The binder covers a mostly helical surface of a J domain-containing protein from Myxococcota, where exposed leucines lie among arginines and glutamates.

Target sequence: MSYREARELARLRHELRQRLLSSHGDGAQAVLARFRQAAEVHSSTSPELRGEYERWKLRFELLMNAPRPN

Starting minibinder: STYVKVALVEDYPELVNDLAKIHPEAKPLVNKLKKLHRKAERKSEKGKSVTPELKKAGKIAKKVVKKFAGSKDLKVRKILILLKHALKAEKEL

A model of the two together, with the target as the first chain:
Amino acid sequence: MSYREARELARLRHELRQRLLSSHGDGAQAVLARFRQAAEVHSSTSPELRGEYERWKLRFELLMNAPRPN
Amino acid sequence: STYVKVALVEDYPELVNDLAKIHPEAKPLVNKLKKLHRKAERKSEKGKSVTPELKKAGKIAKKVVKKFAGSKDLKVRKILILLKHALKAEKEL
């Protein structure tokens, strides 16, 4: 993985965190899809990224499906 | 497997760190969780069990959930949902 590609992953992680914790999670699904694509591109050299993607996806689902207060 | 357990130990410090941005009194717990994560990584590289580190990290995460359970802050409540789920996943390992 190149330095540029590693920086892009770090940017995607940061953005996922921001969007998941926002009030409505707006745009989190699009960023999650970009992370999935990166994990697939690097699957042979960085197989742990698939596991990381699955953890992000689970976080997204838990927060988007959580009951609203009231 | 050990890789899954190390990933779970990594989740705890990340979640509690986000909490500490809202509640700085949680920062000492973040430092403890980061130390456990680094120890788990070293042990995993040597093929050793990381179950002790996972259990210690889970105890800290339980303290965090209890301490902040009454919060009305939406970000805090989301963090607690994720911590509770990680604790459930740990229990099933």
């Amino acid at each position: 993985m190149s330095y540029r590609e590693a920086r892009e992953l770090a940017r995607l992680r940061h953005e996922l965190r921001q969007r998941l914790l926002s009030s409505h999670g707006d745009g989190a699904q699009a960023v999650l899809a970009r992370f999935r694509q990166a994990a697939e591109v690097h699957s042979s050299t960085s197989p742990e990224l698939r596991g990381e993607y699955e953890r992000w996806k689970l976080r997204f689902e838990l927060l988007m499906n959580a009951p609203r207060p009231n | 497997s050990t890789y899954v357990k190390v990933a779970l130990v990594e989740d705890y410090p990340e979640l509690v760190n986000d909490l500490a941005k809202i509640h700085p009194e949680a920062k000492p717990l973040v430092n403890k969780l980061k130390k456990l994560h680094r120890k788990a990584e070293r042990k995993s590289e040597k093929g050793k069990s990381v179950t002790p580190e996972l259990k210690k990290a889970g105890k800290i995460a339980k303290k965090v959930v209890k301490k902040f359970a009454g919060s009305k802050d939406l970000k805090v409540r989301k963090i607690l949902i994720l911590l509770k789920h990680a604790l459930k996943a740990e229990k099933e390992l």

All structures and effects here come from computer modelling, not measurement. Each binder mutant is compared with the baseline, the best design so far.

The first mutant combines p.Asp11Glu and p.Asp18Pro in helix 1. Asp11 forms salt bridges with target Arg55 and Arg59, while Asp18 pairs with target Arg17 and touches Leu21. With these mutations, predicted binding weakens. No reliable pose emerges. Proline may disturb the helix, though the two effects cannot be separated.

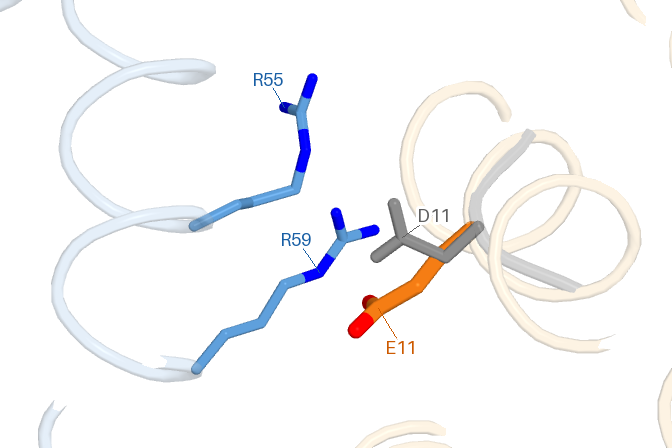
Mutation p.Asp11Glu on the earlier pose near target Arg55 and Arg59, with the old side chain gray, the new orange and target residues blue. Here and below, any dashes link polar atoms that lie close in one sampled model; the description keeps to bonds found in a majority of the models.

In helix 4, p.Lys75Trp replaces a lysine that grazes target Leu21. Following this mutation, the target is expected to be bound less well than by the baseline. The mutant has no dependable pose, perhaps because this peripheral site tolerates bulk poorly.

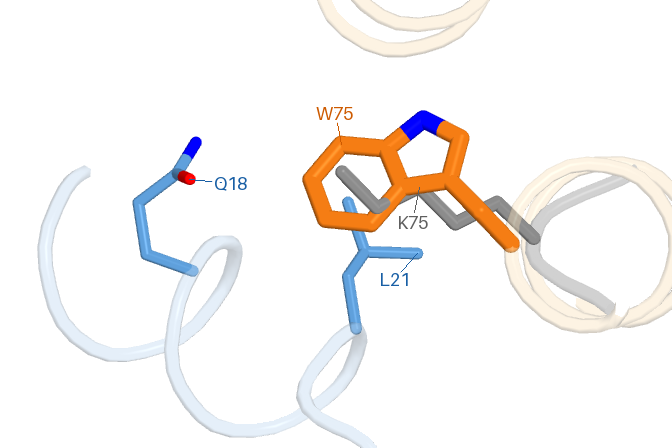
Mutation p.Lys75Trp near target Gln18 and Leu21.

Next, p.Asp18Glu lengthens the acid beside target Arg17 and Leu21, and p.Leu74Asn replaces a helix 4 leucine resting on target Ser23. Applied together, they are predicted to be highly beneficial, and both enter the baseline. The pose shifts: Glu18 hydrogen-bonds to target Gln18, and Asn74 brushes target Arg68. Binder Glu10 replaces Glu14 in pairing with target Arg17, and binder Tyr3 gains contacts with target Leu49 and Glu52. The new seating may explain the gain, but neither mutation can claim it alone.

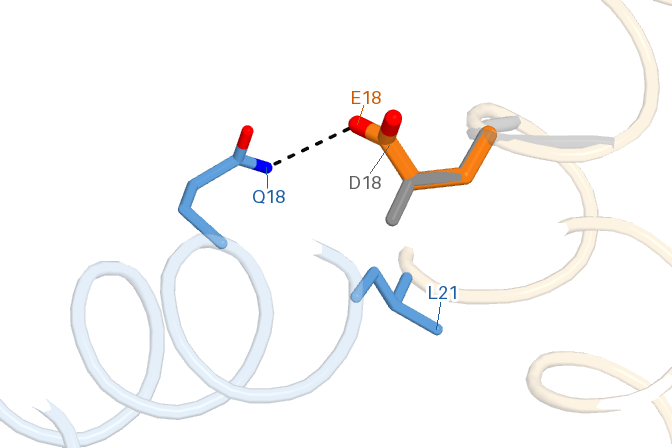
Mutation p.Asp18Glu near target Gln18 and Leu21, with the old binder laid onto the new pose.

Another mutant joins p.Ser1His, p.Asp11Glu and p.Ile79Tyr. Ser1 skims target Glu48, Asp11 now bridges target Arg17 and Arg59, and Ile79 in helix 4 lies against target Leu21. With all three, modelled binding weakens sharply. No convincing pose remains, and any of these larger side chains could be responsible.

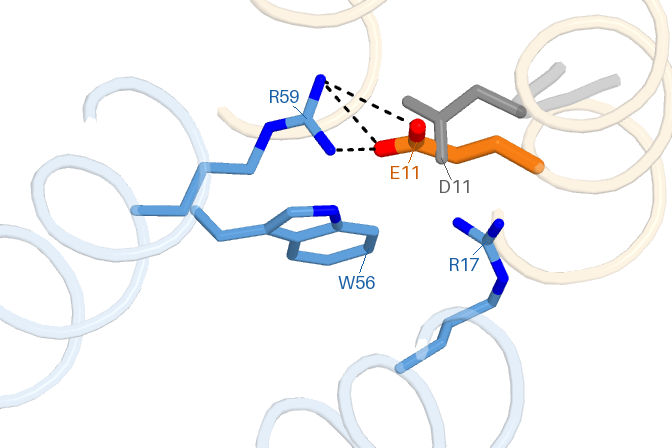
Mutation p.Asp11Glu near target Arg17, Trp56 and Arg59.

The mutation p.Glu14Gln neutralizes a helix 1 acid lying against target Arg17. Following it, the target is expected to be bound far less well. Glutamine keeps the contact, which suggests that negative charge matters here even without a salt bridge.

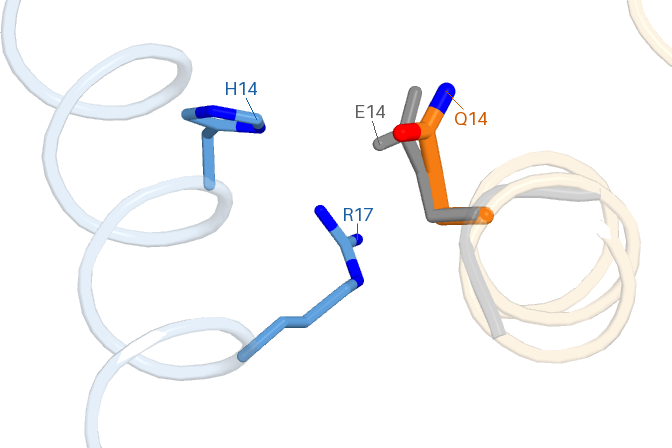
Mutation p.Glu14Gln near target His14 and Arg17.

The mutation p.Lys75Arg revisits the lysine at the edge of target Leu21. Applied to the baseline, it is predicted to be detrimental. Arginine packs against that leucine and hydrogen-bonds to its backbone, but binder Tyr3 loses target Leu49 and binder His85 loses target Arg55. A larger residue here may unsettle distant contacts.

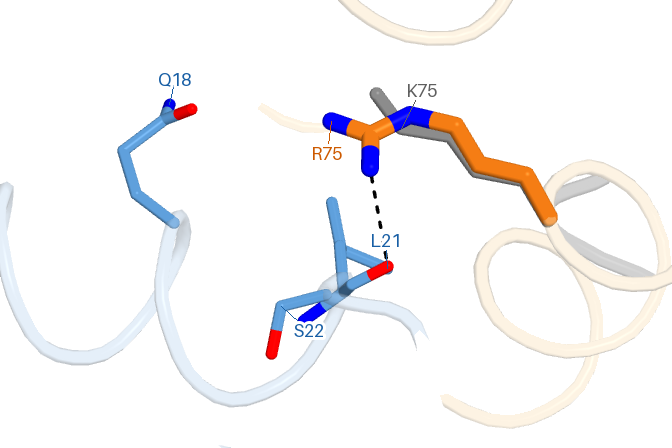
Mutation p.Lys75Arg near target Gln18, Leu21 and Ser22.

The mutation p.Ile79Leu reshapes another side chain resting on target Leu21. With it, computed binding weakens. The contact survives and binder Asn74 reaches target Pro69, but binder Glu10 loses its salt bridge to target Arg17. Isoleucine's branching may seat the helix better.

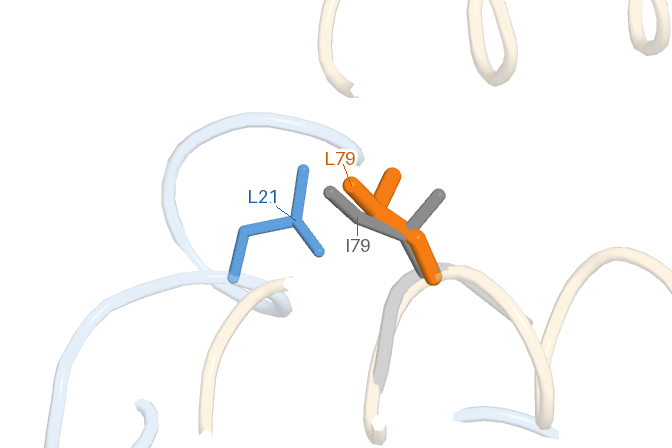
Mutation p.Ile79Leu beside target Leu21.

At the amino terminus, p.Ser1Leu replaces the serine that skims target Glu48. Following this change, the target is predicted to be bound much more weakly. Leucine finds no stable partner, and binder Tyr3 loses target Leu49. A small polar residue probably suits this acidic neighbor better.

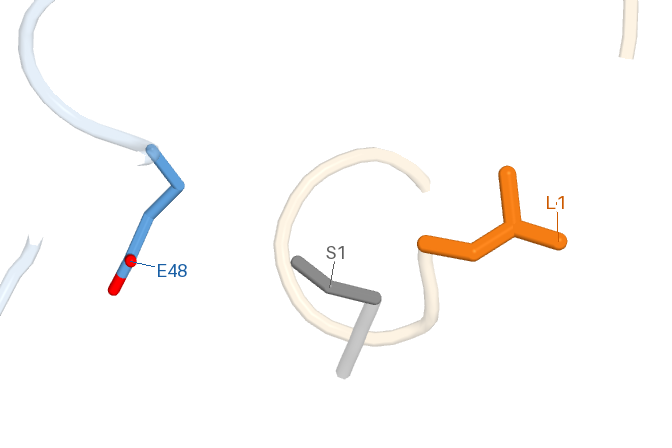
Mutation p.Ser1Leu near target Glu48.

Helix 1 next receives p.Tyr3Trp, p.Ala7Met and p.Glu10Pro. Binder Tyr3 hydrogen-bonds to target Arg13 and Glu52 and packs against Glu48 and Leu49. Ala7 grazes target Glu52, and Glu10 pairs with target Arg17. Applied together, these mutations are predicted to be severely detrimental. The pose shifts, and none of the new residues holds a contact. Losing the hydroxyl, losing the charge and putting proline in a helix are all plausible causes.

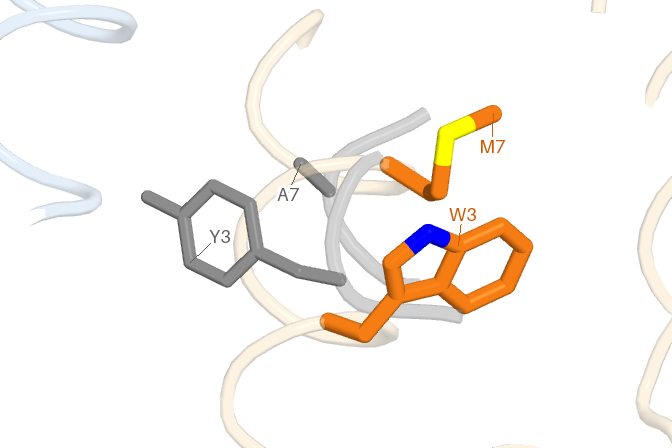
Mutations p.Tyr3Trp and p.Ala7Met, with the old binder laid onto the new pose and no target residue close enough to draw.

In helix 4, p.Arg77Phe removes an arginine lying against the like-charged target Arg68. With this mutation, predicted binding weakens. Phenylalanine settles on target Pro67 and Pro69, while binder Glu10 loses its salt bridge to target Arg17. The new packing may draw the binder away from a more useful interaction.

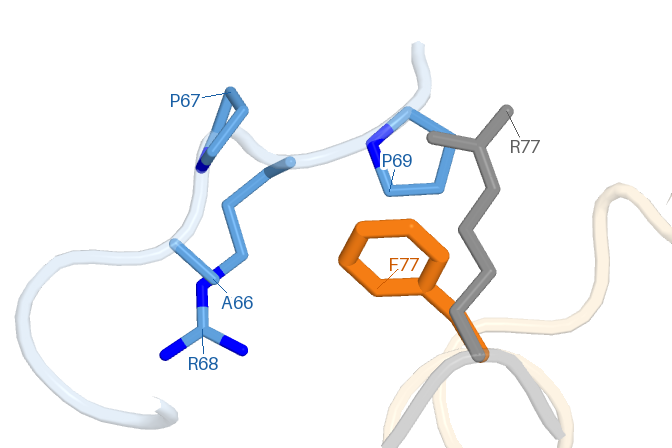
Mutation p.Arg77Phe near target Pro67, Arg68 and Pro69.

The mutation p.Lys72Asp reverses the charge of a loop residue with no lasting target contact. Following it, the target is expected to be bound about as well as before. Aspartate also makes no contact, which probably explains the indifference, and the baseline stands.

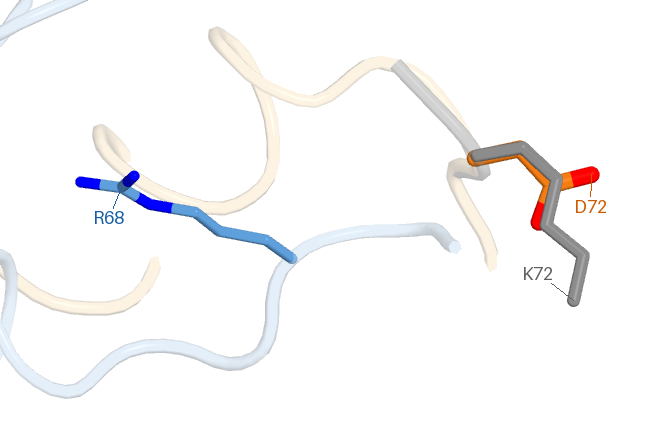
Mutation p.Lys72Asp near target Arg68.

The mutation p.Arg77Lys keeps the positive charge facing target Arg68. Applied to this binder, it is predicted to be neutral, and it is not retained. Lysine makes no persistent contact, so the arginine's packing seems dispensable.

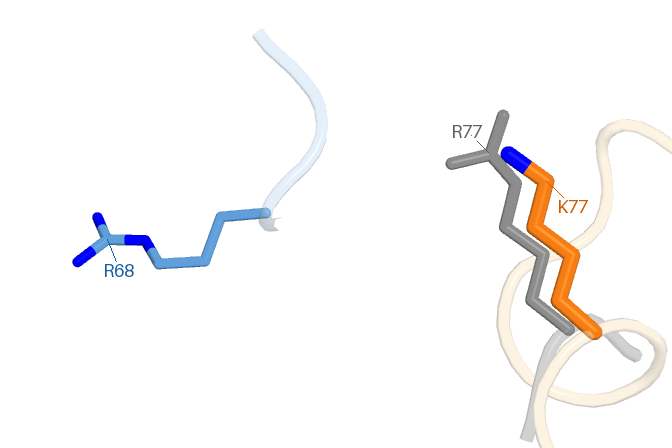
Mutation p.Arg77Lys near target Arg68.

The next mutant combines p.Arg77Phe, again beside target Arg68, with p.Lys78Ala and p.Leu82His. Lys78 and Leu82 both pack against target Leu21 and Leu63. The lysine also hydrogen-bonds to the backbone of target Ser22 and Ser23, and the leucine touches target Arg59. With these mutations, modelled binding falls steeply. No reliable pose is found, plausibly because the leucine patch loses its nonpolar cover, although Phe77 is already unfavorable alone.

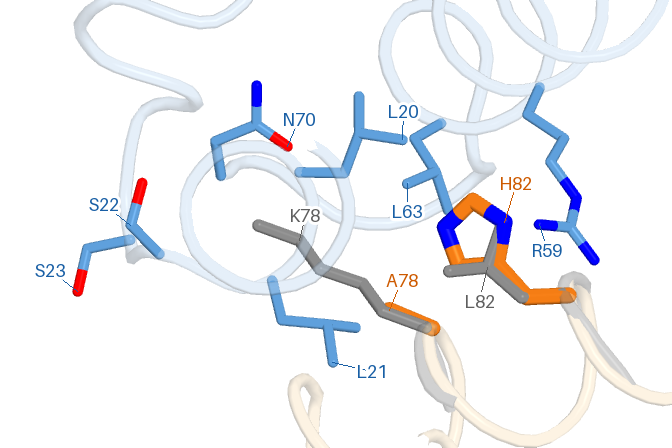
Mutations p.Leu82His and p.Lys78Ala on the earlier pose, near target Leu21, Ser22, Ser23, Arg59 and Leu63.

In helix 2, p.Leu33Ala shortens a residue away from the interface. Following it, the target is predicted to be bound better, and the mutation joins the baseline. Alanine makes no target contact either, though binder Asn74 now touches target Pro69. The contacts offer no clear explanation.

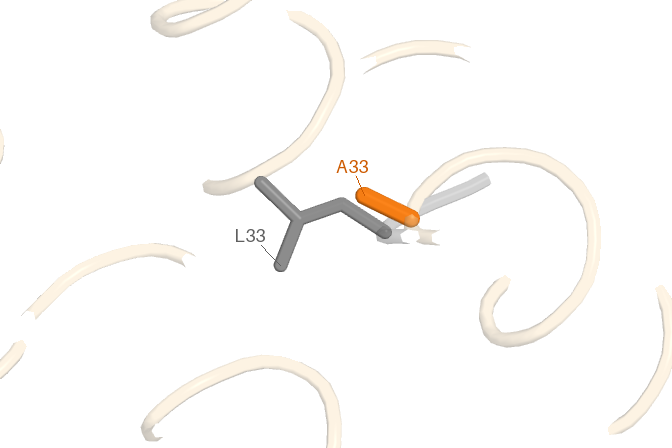
Mutation p.Leu33Ala, with no target residue close enough to draw.

The pair p.Asp11Asn and p.Ala86Pro alters the acid bridging target Arg17 and Arg59 and a helix 4 alanine that brushes Arg59. Applied together, they are predicted to be strongly detrimental. No trustworthy pose results, and either the lost charge or a distorted helix could be the cause.

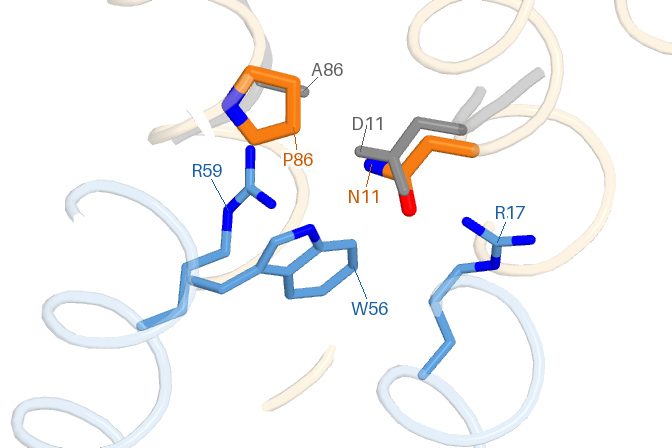
Mutations p.Asp11Asn and p.Ala86Pro near target Arg17, Trp56 and Arg59.

Another mutant carries p.Pro13Tyr in helix 1, p.Ser49Asp in a loop and p.His85Ser in helix 4. Only His85 steadily touches the target, packing against Arg55, Leu58, Arg59 and Leu62 and hydrogen-bonding to Arg59. With these mutations, predicted binding improves, and all three are kept. Ser85 retains only the Arg59 interactions, while Tyr13 and Asp49 make no stable contacts. Binder Glu10 now packs against target Arg17, and binder Glu14 regains its salt bridge there. Closer engagement of that arginine may account for the gain, but no single mutation is isolated.

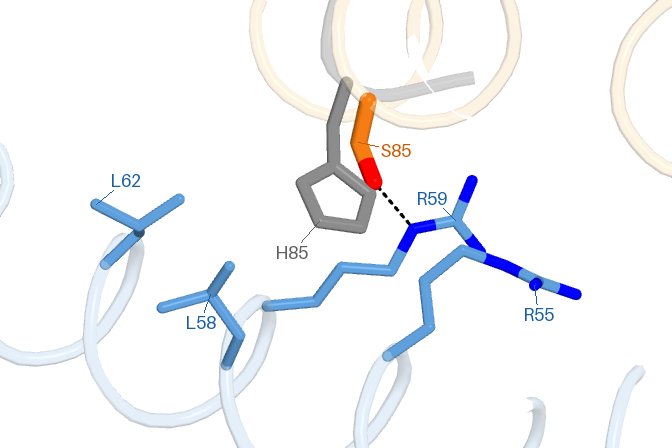
Mutation p.His85Ser near target Arg55, Leu58, Arg59 and Leu62.

The pair p.Glu18Asp and p.Ala86Gly shortens the acid touching target Gln18 and Leu21 and the alanine beside target Arg59. Following both, the target is expected to be bound about equally well, so the baseline stands. Both positions keep their contacts, although binder Glu10 loses its packing on target Arg17. Either acid apparently serves at position 18 in this pose.

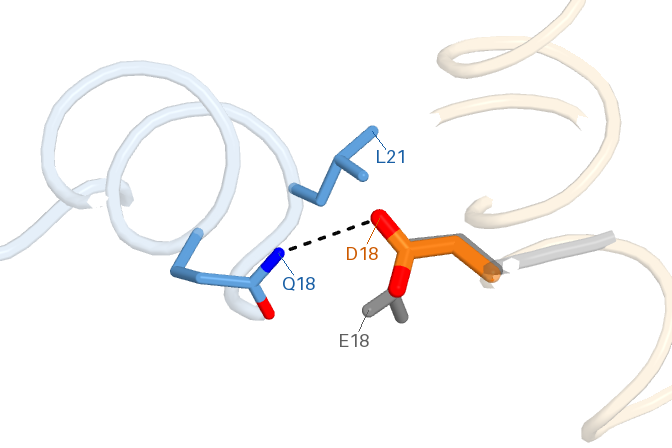
Mutation p.Glu18Asp near target Gln18 and Leu21.

The mutations p.Lys75Trp and p.Ser85Trp replace the lysine grazing target Leu21 and the serine bonded to target Arg59. Applied together, they are predicted to be highly detrimental. Trp75 only skims Leu21, while Trp85 packs against target Leu58 and Leu62. Target Arg59 loses its hydrogen bonds to binder residue 85 and the backbone of binder Leu82. That loss may contribute, but Trp75 is also unfavorable alone in an earlier baseline.

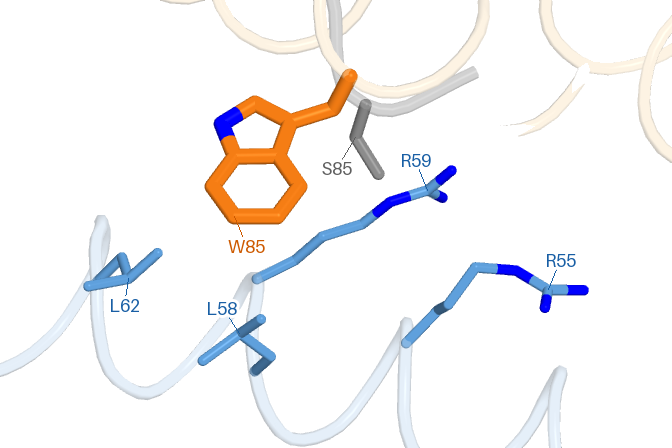
Mutation p.Ser85Trp near target Arg55, Leu58, Arg59 and Leu62.

The best design carries p.Pro13Tyr, p.Asp18Glu, p.Leu33Ala, p.Ser49Asp, p.Leu74Asn and p.His85Ser. Its interface is modelled with confidence, and its predicted binding far exceeds that of the starting binder.

Final sequence: STYVKVALVEDYYELVNELAKIHPEAKPLVNKAKKLHRKAERKSEKGKDVTPELKKAGKIAKKVVKKFAGSKDNKVRKILILLKSALKAEKEL

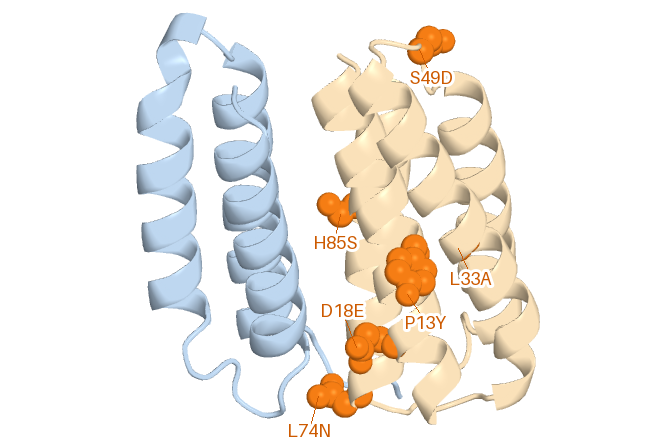
The final complex, with the target pale blue, the binder pale orange and side chains that differ from the start as orange spheres.

The predictions favor a binder that meets this target with an acidic helix and a largely nonpolar one. On helix 1, Glu10, Asp11 and Glu14 engage target Arg13, Arg17 and Arg59, and an acid at position 18 meets target Gln18. A small polar Ser1 faces target Glu48, while binder Tyr3 offers a ring and hydroxyl to the site around target Glu52. On helix 4, Lys78, Ile79, Ile81 and Leu82 cover target Leu21, Leu62 and Leu63, with the lysine also bonding to the target backbone. Position 85 appears to suit a hydrogen-bonding partner for target Arg59.

The predictions disfavor neutralizing Glu14, placing leucine at position 1 or 79, enlarging Lys75 and putting phenylalanine at position 77. New prolines in the contact helices also look risky, though they appear only alongside other mutations. Extra contacts at the rim tend to be a poor exchange when those with the target's arginines are lost.